# Fitting a minibinder to a bacterial ester cyclase

The site on this bacterial ester cyclase mixes greasy and polar surfaces. Leucine, methionine and aromatic side chains lie beside loops with exposed backbone groups, and charged residues line the edge. A binder has to cover the nonpolar parts without leaving buried polar groups short of partners.

Target sequence: MSVEENKRLAREWYELIGSARYEEARAYCADDFVYYPMVGTKLEGADKFLALESANMDPCPGFTFEIVNIIGEGDWVAVHFIFEGDIPENSDKYLGLTVTQRHSRHDVMTWLRFRDGKIVEKRAKYNMYAIFKQFGVPEILELDKKLEIPGK

Starting binder, 65 residues: MIISQTIKFNKEAEEQLEKFIDRLKEQNTPSGKFAVLEAKYDFQLAKAAAEDDDDEVTLSYEFDD

Folding the sequences together gives this model.
């Protein structure tokens, strides 16, 4: 497959994920798809990855997902997107963390590797500290105060 | 140094996470305190992806203090 075809498939894939159409997005993944999170064990299989994506995004109903840029070389496509969303007003939890603010907007830099028109690998990088701060995680707010450099 | 543990998603998983978090807190540094939050977050994401009690997550955090 050409790099231009892979870029088109990557855009279609993220448009489905960004619309919470996870089951349809699964068809773009190879049977041996793997996701490498920033920390922790790689997830083998698209079903595990899409369950993780649902857990990240579905707590923010009405979220927006903006594809900022797509570039490709060889079998690789890099996709930069912005996620923006709010947790519900009646919630003070996000993925096991206590939150005091509901809104988050952050960039995610992702790499996709293609084989024969299917995605075989995904990697993602994002600023977890900034996300926790946006959600007002009390421990982060306290830590952030201690890391500030006062006028000395 | 690296503080690491593999946790299976069985009945004991949350207890194992709590004990692991206590190990991270022993660092008593900004990096250790941040790692506590990372571990809670990463555990919940991995738990959402788990399909049965034999699935697991390896949580691993490095400190250069």
């Amino acid at each position: 497959m050409s790099v231009e075809e892979n870029k088109r498939l990557a855009r279609e894939w993220y448009e489905l994920i960004g619309s919470a159409r996870y089951e349809e997005a699964r068809a773009y993944c190879a049977d041996d798809f793997v996701y490498y999170p920033m920390v922790g064990t790689k997830l083998e299989g698209a079903d595990k990855f899409l369950a993780l994506e649902s857990a990240n995004m579905d707590p923010c109903p009405g979220f927006t997902f903006e594809i900022v840029n797509i570039i490709g070389e060889g079998d690789w496509v890099a996709v930069h997107f912005i996620f923006e969303g709010d947790i519900p007003e009646n919630s003070d939890k996000y993925l096991g963390l206590t939150v005091t603010q509901r809104h988050s907007r952050h960039d995610v830099m992702t790499w996709l590797r293609f084989r024969d028109g299917k995605i075989v690998e995904k990697r993602a990088k994002y600023n977890m500290y900034a996300i926790f701060k946006q959600f007002g995680v009390p421990e982060i707010l306290e830590l952030d105060k201690k890391l500030e450099i006062p006028g000395k | 140094m690296i503080i690491s543990q593999t946790i299976k998603f069985n009945k004991e998983a949350e207890e194992q996470l709590e004990k692991f978090i206590d190990r991270l807190k022993e660092q008593n540094t900004p990096s250790g305190k941040f790692a506590v939050l990372e571990a809670k977050y990463d555990f919940q994401l991995a738990k959402a992806a788990a399909e049965d009690d034999d699935d697991e997550v390896t949580l691993s955090y490095e400190f250069d203090d």

All structures and binding changes here come from a computational model that assesses predicted interfaces, and none is measured.

The binder initially docks mainly through its second helix. Its Phe34, Leu37 and Tyr41 gather around target Phe132, its Leu45 reaches target Leu52 and Leu95, and its second strand runs past target Val39 and Thr41. Each candidate is built on the best design so far, called the reference, and compared with it.

## E38Q

With E38Q in place, predicted binding stays about level. Binder residue 38 lies against target Met128 as either glutamate or glutamine, so removing the charge seems to matter little. The starting design remains the reference.

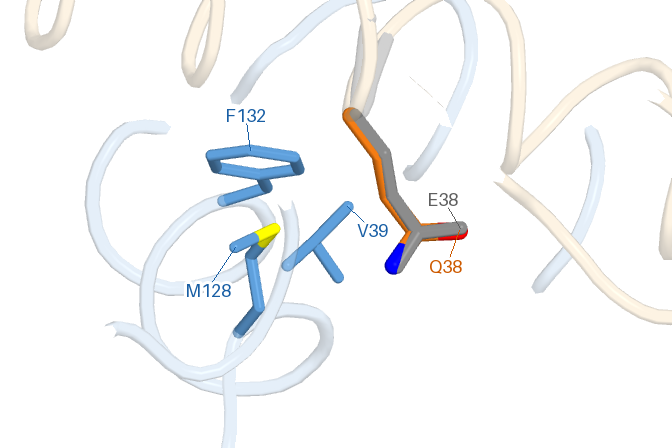
E38Q near target Val39, Met128 and Phe132, with the old side chain in gray, the new one in orange and target residues in blue. These views use one predicted model apiece and draw its polar contacts as dashes; the discussion ignores those that don't recur across predictions.

## Y41N/S60L

Under Y41N/S60L, the computed affinity moves downward, and the pair is dropped. Binder Tyr41 covers target Leu95, Met128 and Phe132 and hydrogen-bonds to Asn56. Asparagine bonds to the target's Leu95 backbone and touches Leu97 and Phe132, but loses Met128 and Asn56. Binder position 60 only grazes target Val39 either way, which makes the missing ring the likelier cause.

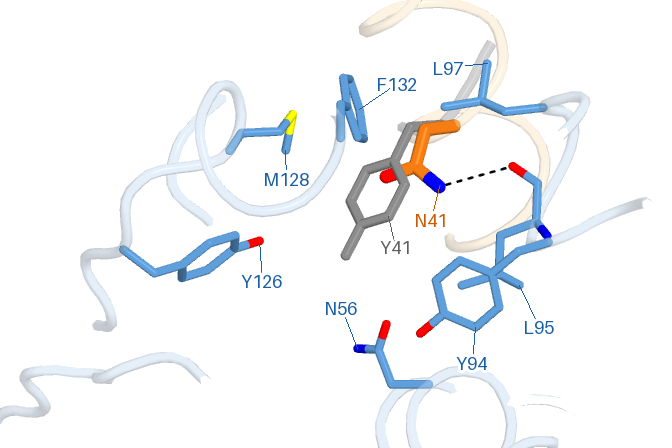
Y41N among target Asn56, Leu95, Leu97, Met128 and Phe132.

## D42F/A48R

It seems that D42F/A48R is favorable to predicted binding. Binder Phe42 replaces a carboxylate against target Val39, a more natural match for a nonpolar neighbor. Binder Ala48 hardly reaches the target, whereas arginine extends along target Ala55, Pro59 and Leu95, hydrogen-bonding to the Ala55 backbone and to Tyr94.

Binder Tyr41 also trades its bond with target Asn56 for contact with Leu97. Either change could account for the gain, and both enter the reference.

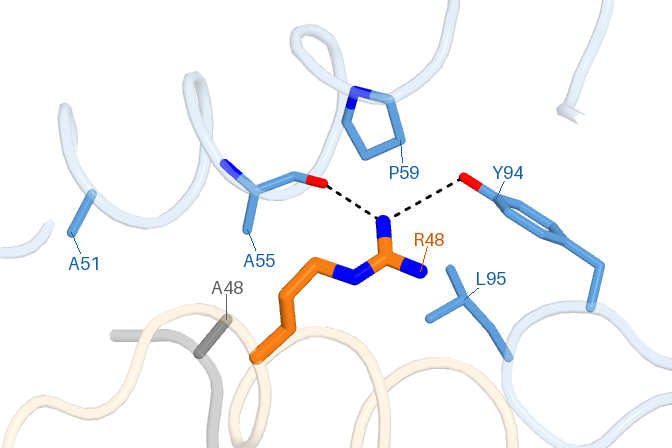
A48R beside target Ala55, Pro59, Tyr94 and Leu95.

## F34W/Y41I/T58L

With F34W/Y41I/T58L in place, modelled binding falls sharply. Binder Trp34 loses the contact that phenylalanine makes with target Phe132, Ile41 gives up target Tyr94 while gaining Val39, and Leu58 scarcely meets target Thr41. The binder shifts, pulling its Leu37 off target Phe132 and its Leu45 off target Ala55 and Asn56. All the new side chains are hydrophobic, so shape is probably the trouble. The reference stands.

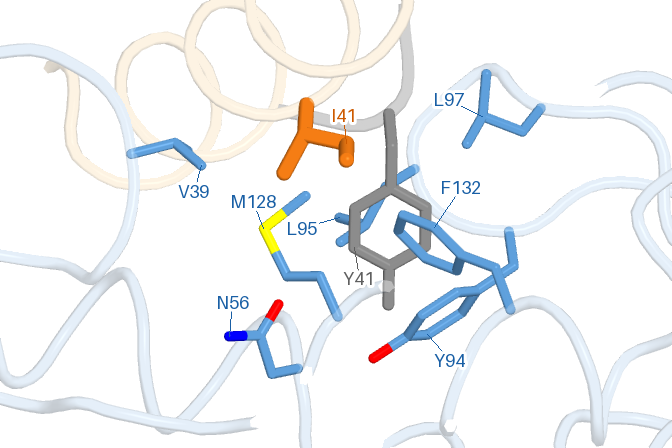
Y41I surrounded by target Val39, Tyr94, Leu95, Leu97, Met128 and Phe132.

## K40M/F42Y

Under K40M/F42Y, the expected affinity declines, so neither change is kept. Binder Met40 rests on target Leu97 as lysine does, and binder Tyr42 retains target Val39 while adding Leu52. The contacts do not explain the loss, though placing a hydroxyl among nonpolar groups could carry a cost.

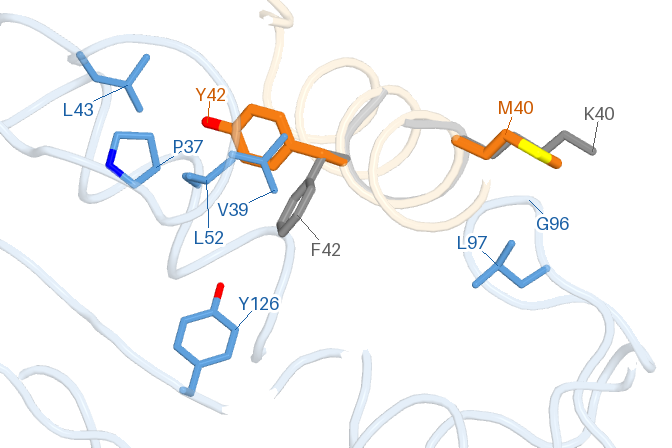
F42Y and K40M with target Val39, Leu52 and Leu97.

## F34E/Q44R

F34E/Q44R appears unfavorable to binding in the prediction and is set aside. Binder Glu34 hydrogen-bonds to the backbone of target Tyr129 but abandons Met128, Phe132 and Ile140. Binder Arg44 stays on target Leu95, while the binder's Phe42 and Tyr61 leave target Val39. The new bond probably cannot repay the exchange of a ring for a charge in a hydrophobic patch.

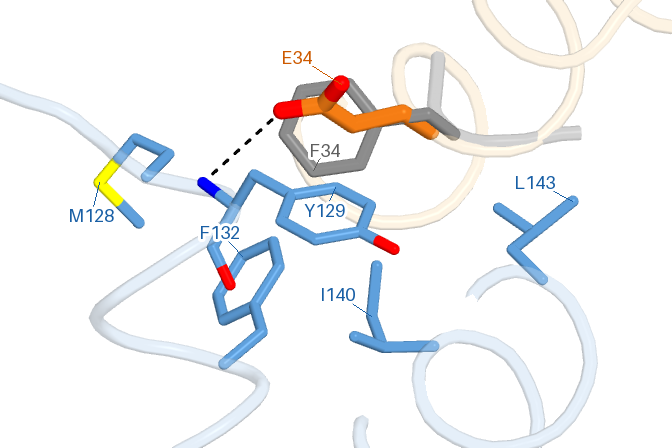
F34E facing target Met128, Tyr129, Phe132 and Ile140.

## E38V/L59I

With E38V/L59I in place, predicted binding drops steeply, and the reference is unchanged. Binder Val38 makes firmer contact with target Val39 and Met128 than glutamate does, while position 59 remains peripheral. Elsewhere, binder Arg48 loses target Pro59 and binder Tyr61 loses target Val39. Beta-branched valine is a poor helix former and may disturb the docking helix, but the pair leaves the cause uncertain.

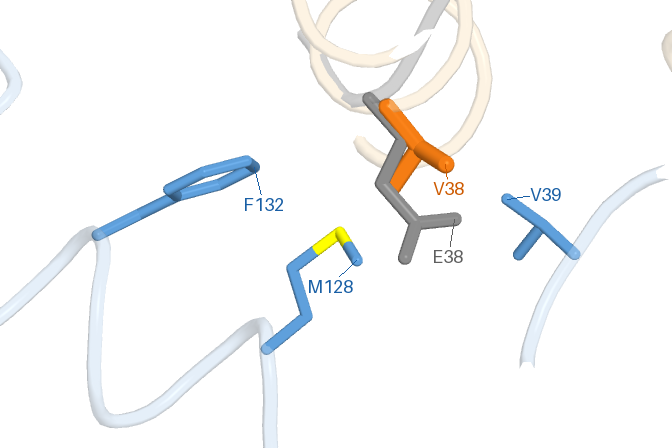
E38V next to target Val39, Met128 and Phe132.

## L45F/R48E

Under L45F/R48E, the modelled affinity moves far downward. Binder Leu45 fits among target Leu52, Ala55, Asn56 and Leu95, whereas phenylalanine keeps only Leu52. Binder Glu48 is shorter than arginine and cannot donate its hydrogen bonds to target Ala55 and Tyr94. Both changes strip contacts from the same end of the helix, and both are discarded.

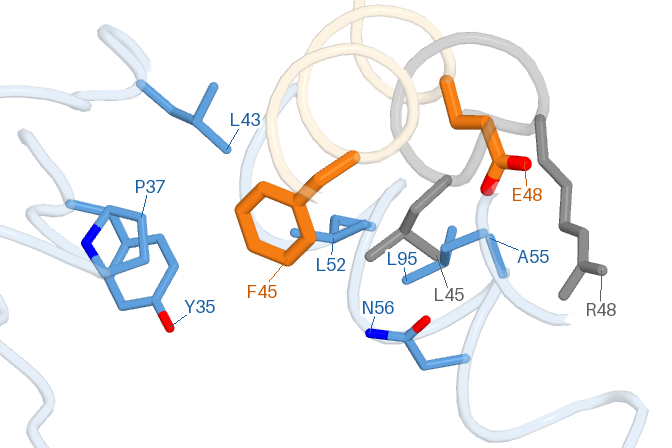
L45F and R48E near target Leu52, Ala55, Asn56 and Leu95.

## Q44N

It seems that Q44N, placed in the reference, favors computed binding. Binder Asn44 preserves glutamine's contact with target Leu95 and adds a hydrogen bond to that residue's backbone. Being one methylene shorter apparently puts the amide in register with the loop. This gain belongs to a single change, which is carried forward.

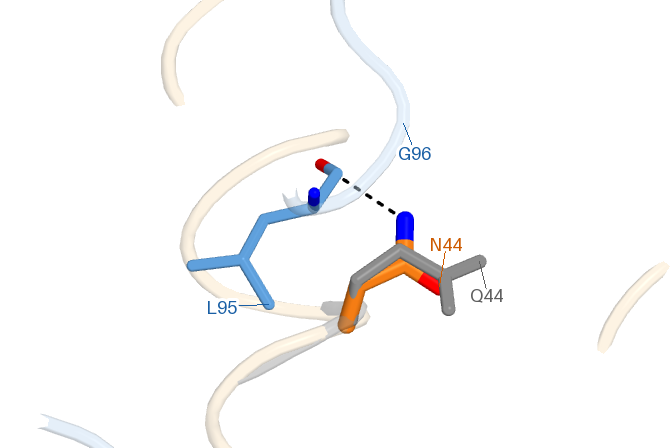
Q44N beside target Leu95 and Gly96.

## E38Q/T58N/Y61F

With E38Q/T58N/Y61F in place, predicted binding rises, and this candidate becomes the reference. Binder Asn58 keeps threonine's contact with target Thr41, adds Gly40 and hydrogen-bonds to the Thr41 backbone. Binder Gln38 still touches target Phe132, and Phe61 stays on target Val39 without the hydroxyl. Since E38Q alone made little difference earlier, the strand changes are the likelier source, although neither is tested separately.

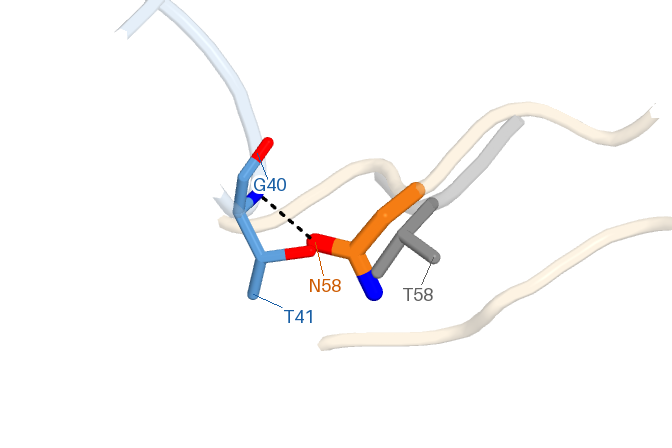
T58N against target Gly40 and Thr41.

## F34L/L45N/S60P

Under F34L/L45N/S60P, the expected affinity falls a long way, and the candidate is dropped. No reliable docking arrangement emerges, so new contacts cannot be assigned. In the binder, Leu34 shrinks the group facing target Phe132, Asn45 puts a polar amide where leucine meets target Leu52 and Leu95, and Pro60 removes a backbone hydrogen-bond donor from the strand. Any of these could contribute.

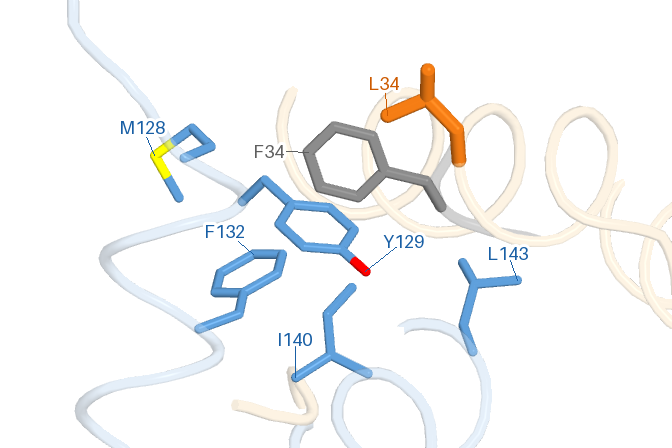
F34L, laid onto the earlier design's pose, with target Met128, Tyr129, Phe132 and Ile140.

## Q38W/S60Y

Q38W/S60Y looks unfavorable to modelled binding and is not retained. Binder Trp38 leaves target Phe132 for Met38, Val39 and Met128, and binder Tyr60 settles on target Gly40. Binder Phe42 meanwhile loses target Met128, so the indole may be competing with its neighbor for the same surface.

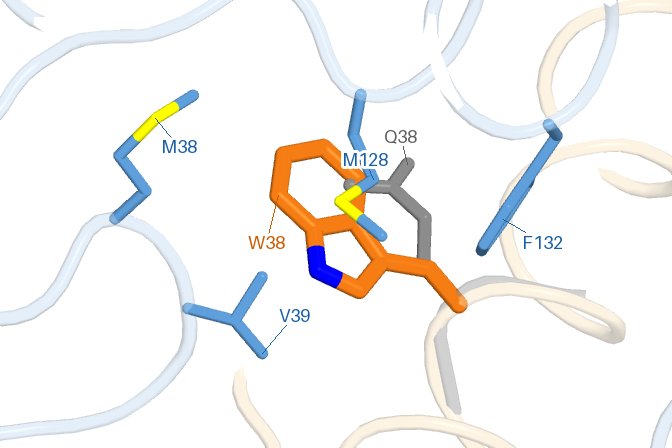
Q38W among target Met38, Val39, Met128 and Phe132.

## K40R/F42R/L59D

With K40R/F42R/L59D in place, computed binding falls heavily, and the reference holds. Binder Arg40 only brushes target Leu97, Arg42 leaves target Val39 for Met38 while keeping Met128, and Asp59 finds no lasting partner. Binder Asn58 also loses its bond to the target Thr41 backbone. Charge near nonpolar surface and an unsettled strand are both plausible causes.

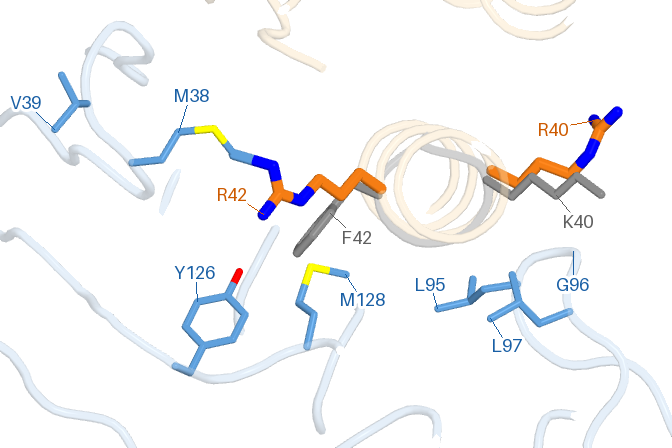
F42R and K40R near target Met38, Val39, Leu97 and Met128.

## P30D

Under P30D, the predicted affinity hardly moves. Binder Pro30 touches target Leu147, while aspartate touches Leu143 and forms a salt bridge with Lys146. An ion pair at the rim may do little more than repay the water it displaces. The reference keeps proline.

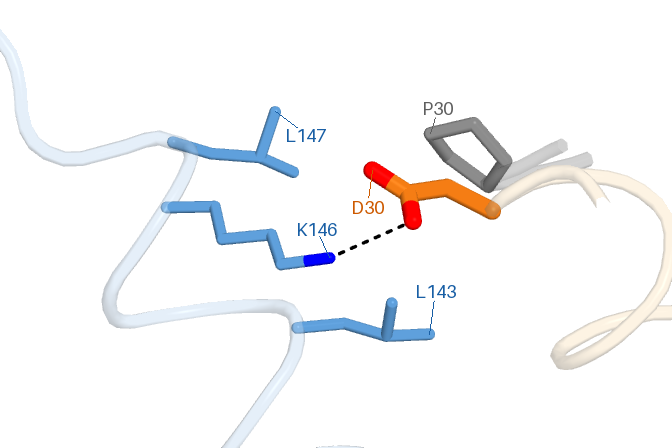
P30D beside target Leu143, Lys146 and Leu147.

## P30S

It seems that P30S is inconsequential for predicted binding. Binder Ser30 gives up target Leu147 and only skims Leu143. With proline, aspartate and serine faring alike, this position probably contributes little, and proline stays.

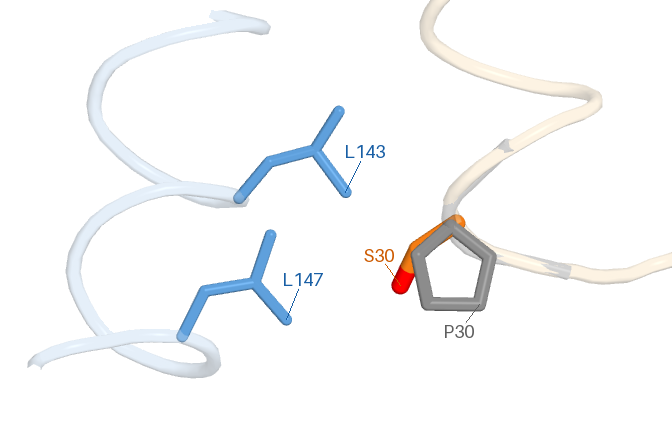
P30S near target Leu143 and Leu147.

## F34Y

With F34Y in place, modelled binding stays roughly level. Binder Tyr34 preserves the ring's contacts with target Met128, Tyr129, Phe132 and Ile140 and adds a hydrogen bond to the Tyr129 backbone. Binder Gln38 loses target Phe132, and this or the cost of desolvating the hydroxyl may offset the bond. Phenylalanine is retained.

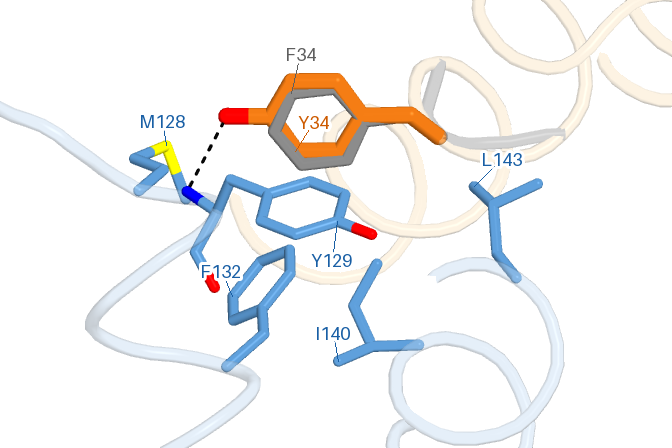
F34Y against target Met128, Tyr129, Phe132 and Ile140.

## The resulting design

The best design overall carries E38Q/D42F/Q44N/A48R/T58N/Y61F. It is predicted to bind far better than the start, with a confidently modelled interface.

Final sequence: MIISQTIKFNKEAEEQLEKFIDRLKEQNTPSGKFAVLQAKYFFNLAKRAAEDDDDEVNLSFEFDD

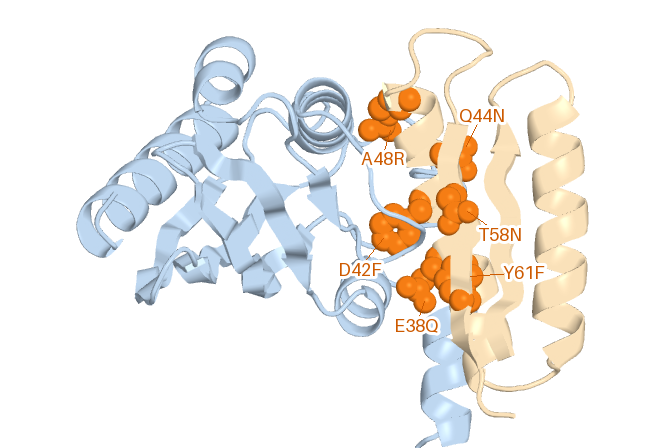
The whole final complex, with the target in pale blue, the binder in pale orange and side chains that differ from the start as orange spheres.

## What this target wants

The predictions favor a hydrophobic helix face with closely fitted side chains. Binder position 34 suits phenylalanine or tyrosine against target Met128, Tyr129, Phe132 and Ile140. The best design also keeps binder Tyr41 across target Tyr94, Leu95, Leu97, Met128 and Phe132, with Phe42 on target Val39 and Leu45 between target Leu52 and Leu95. Binder Leu37 contacts this surface broadly too, but is never varied.

Around that core, the predictions favor polar groups that reach the target's backbone: binder Asn44 to Leu95, Arg48 to Ala55 and Asn58 to Thr41. Only Asn44 is supported by a change made alone. Binder position 30 tolerates varied chemistry, and position 38 accepts glutamate or glutamine.

The poorer candidates, all with combined changes, argue against charge at binder positions 34 and 42, removing the ring at 41, replacing leucine at 45, and valine or tryptophan at 38. Extra bulk, hydrogen bonds or salt bridges do not by themselves improve predicted binding, and new contacts seem most useful when the existing hydrophobic fit survives.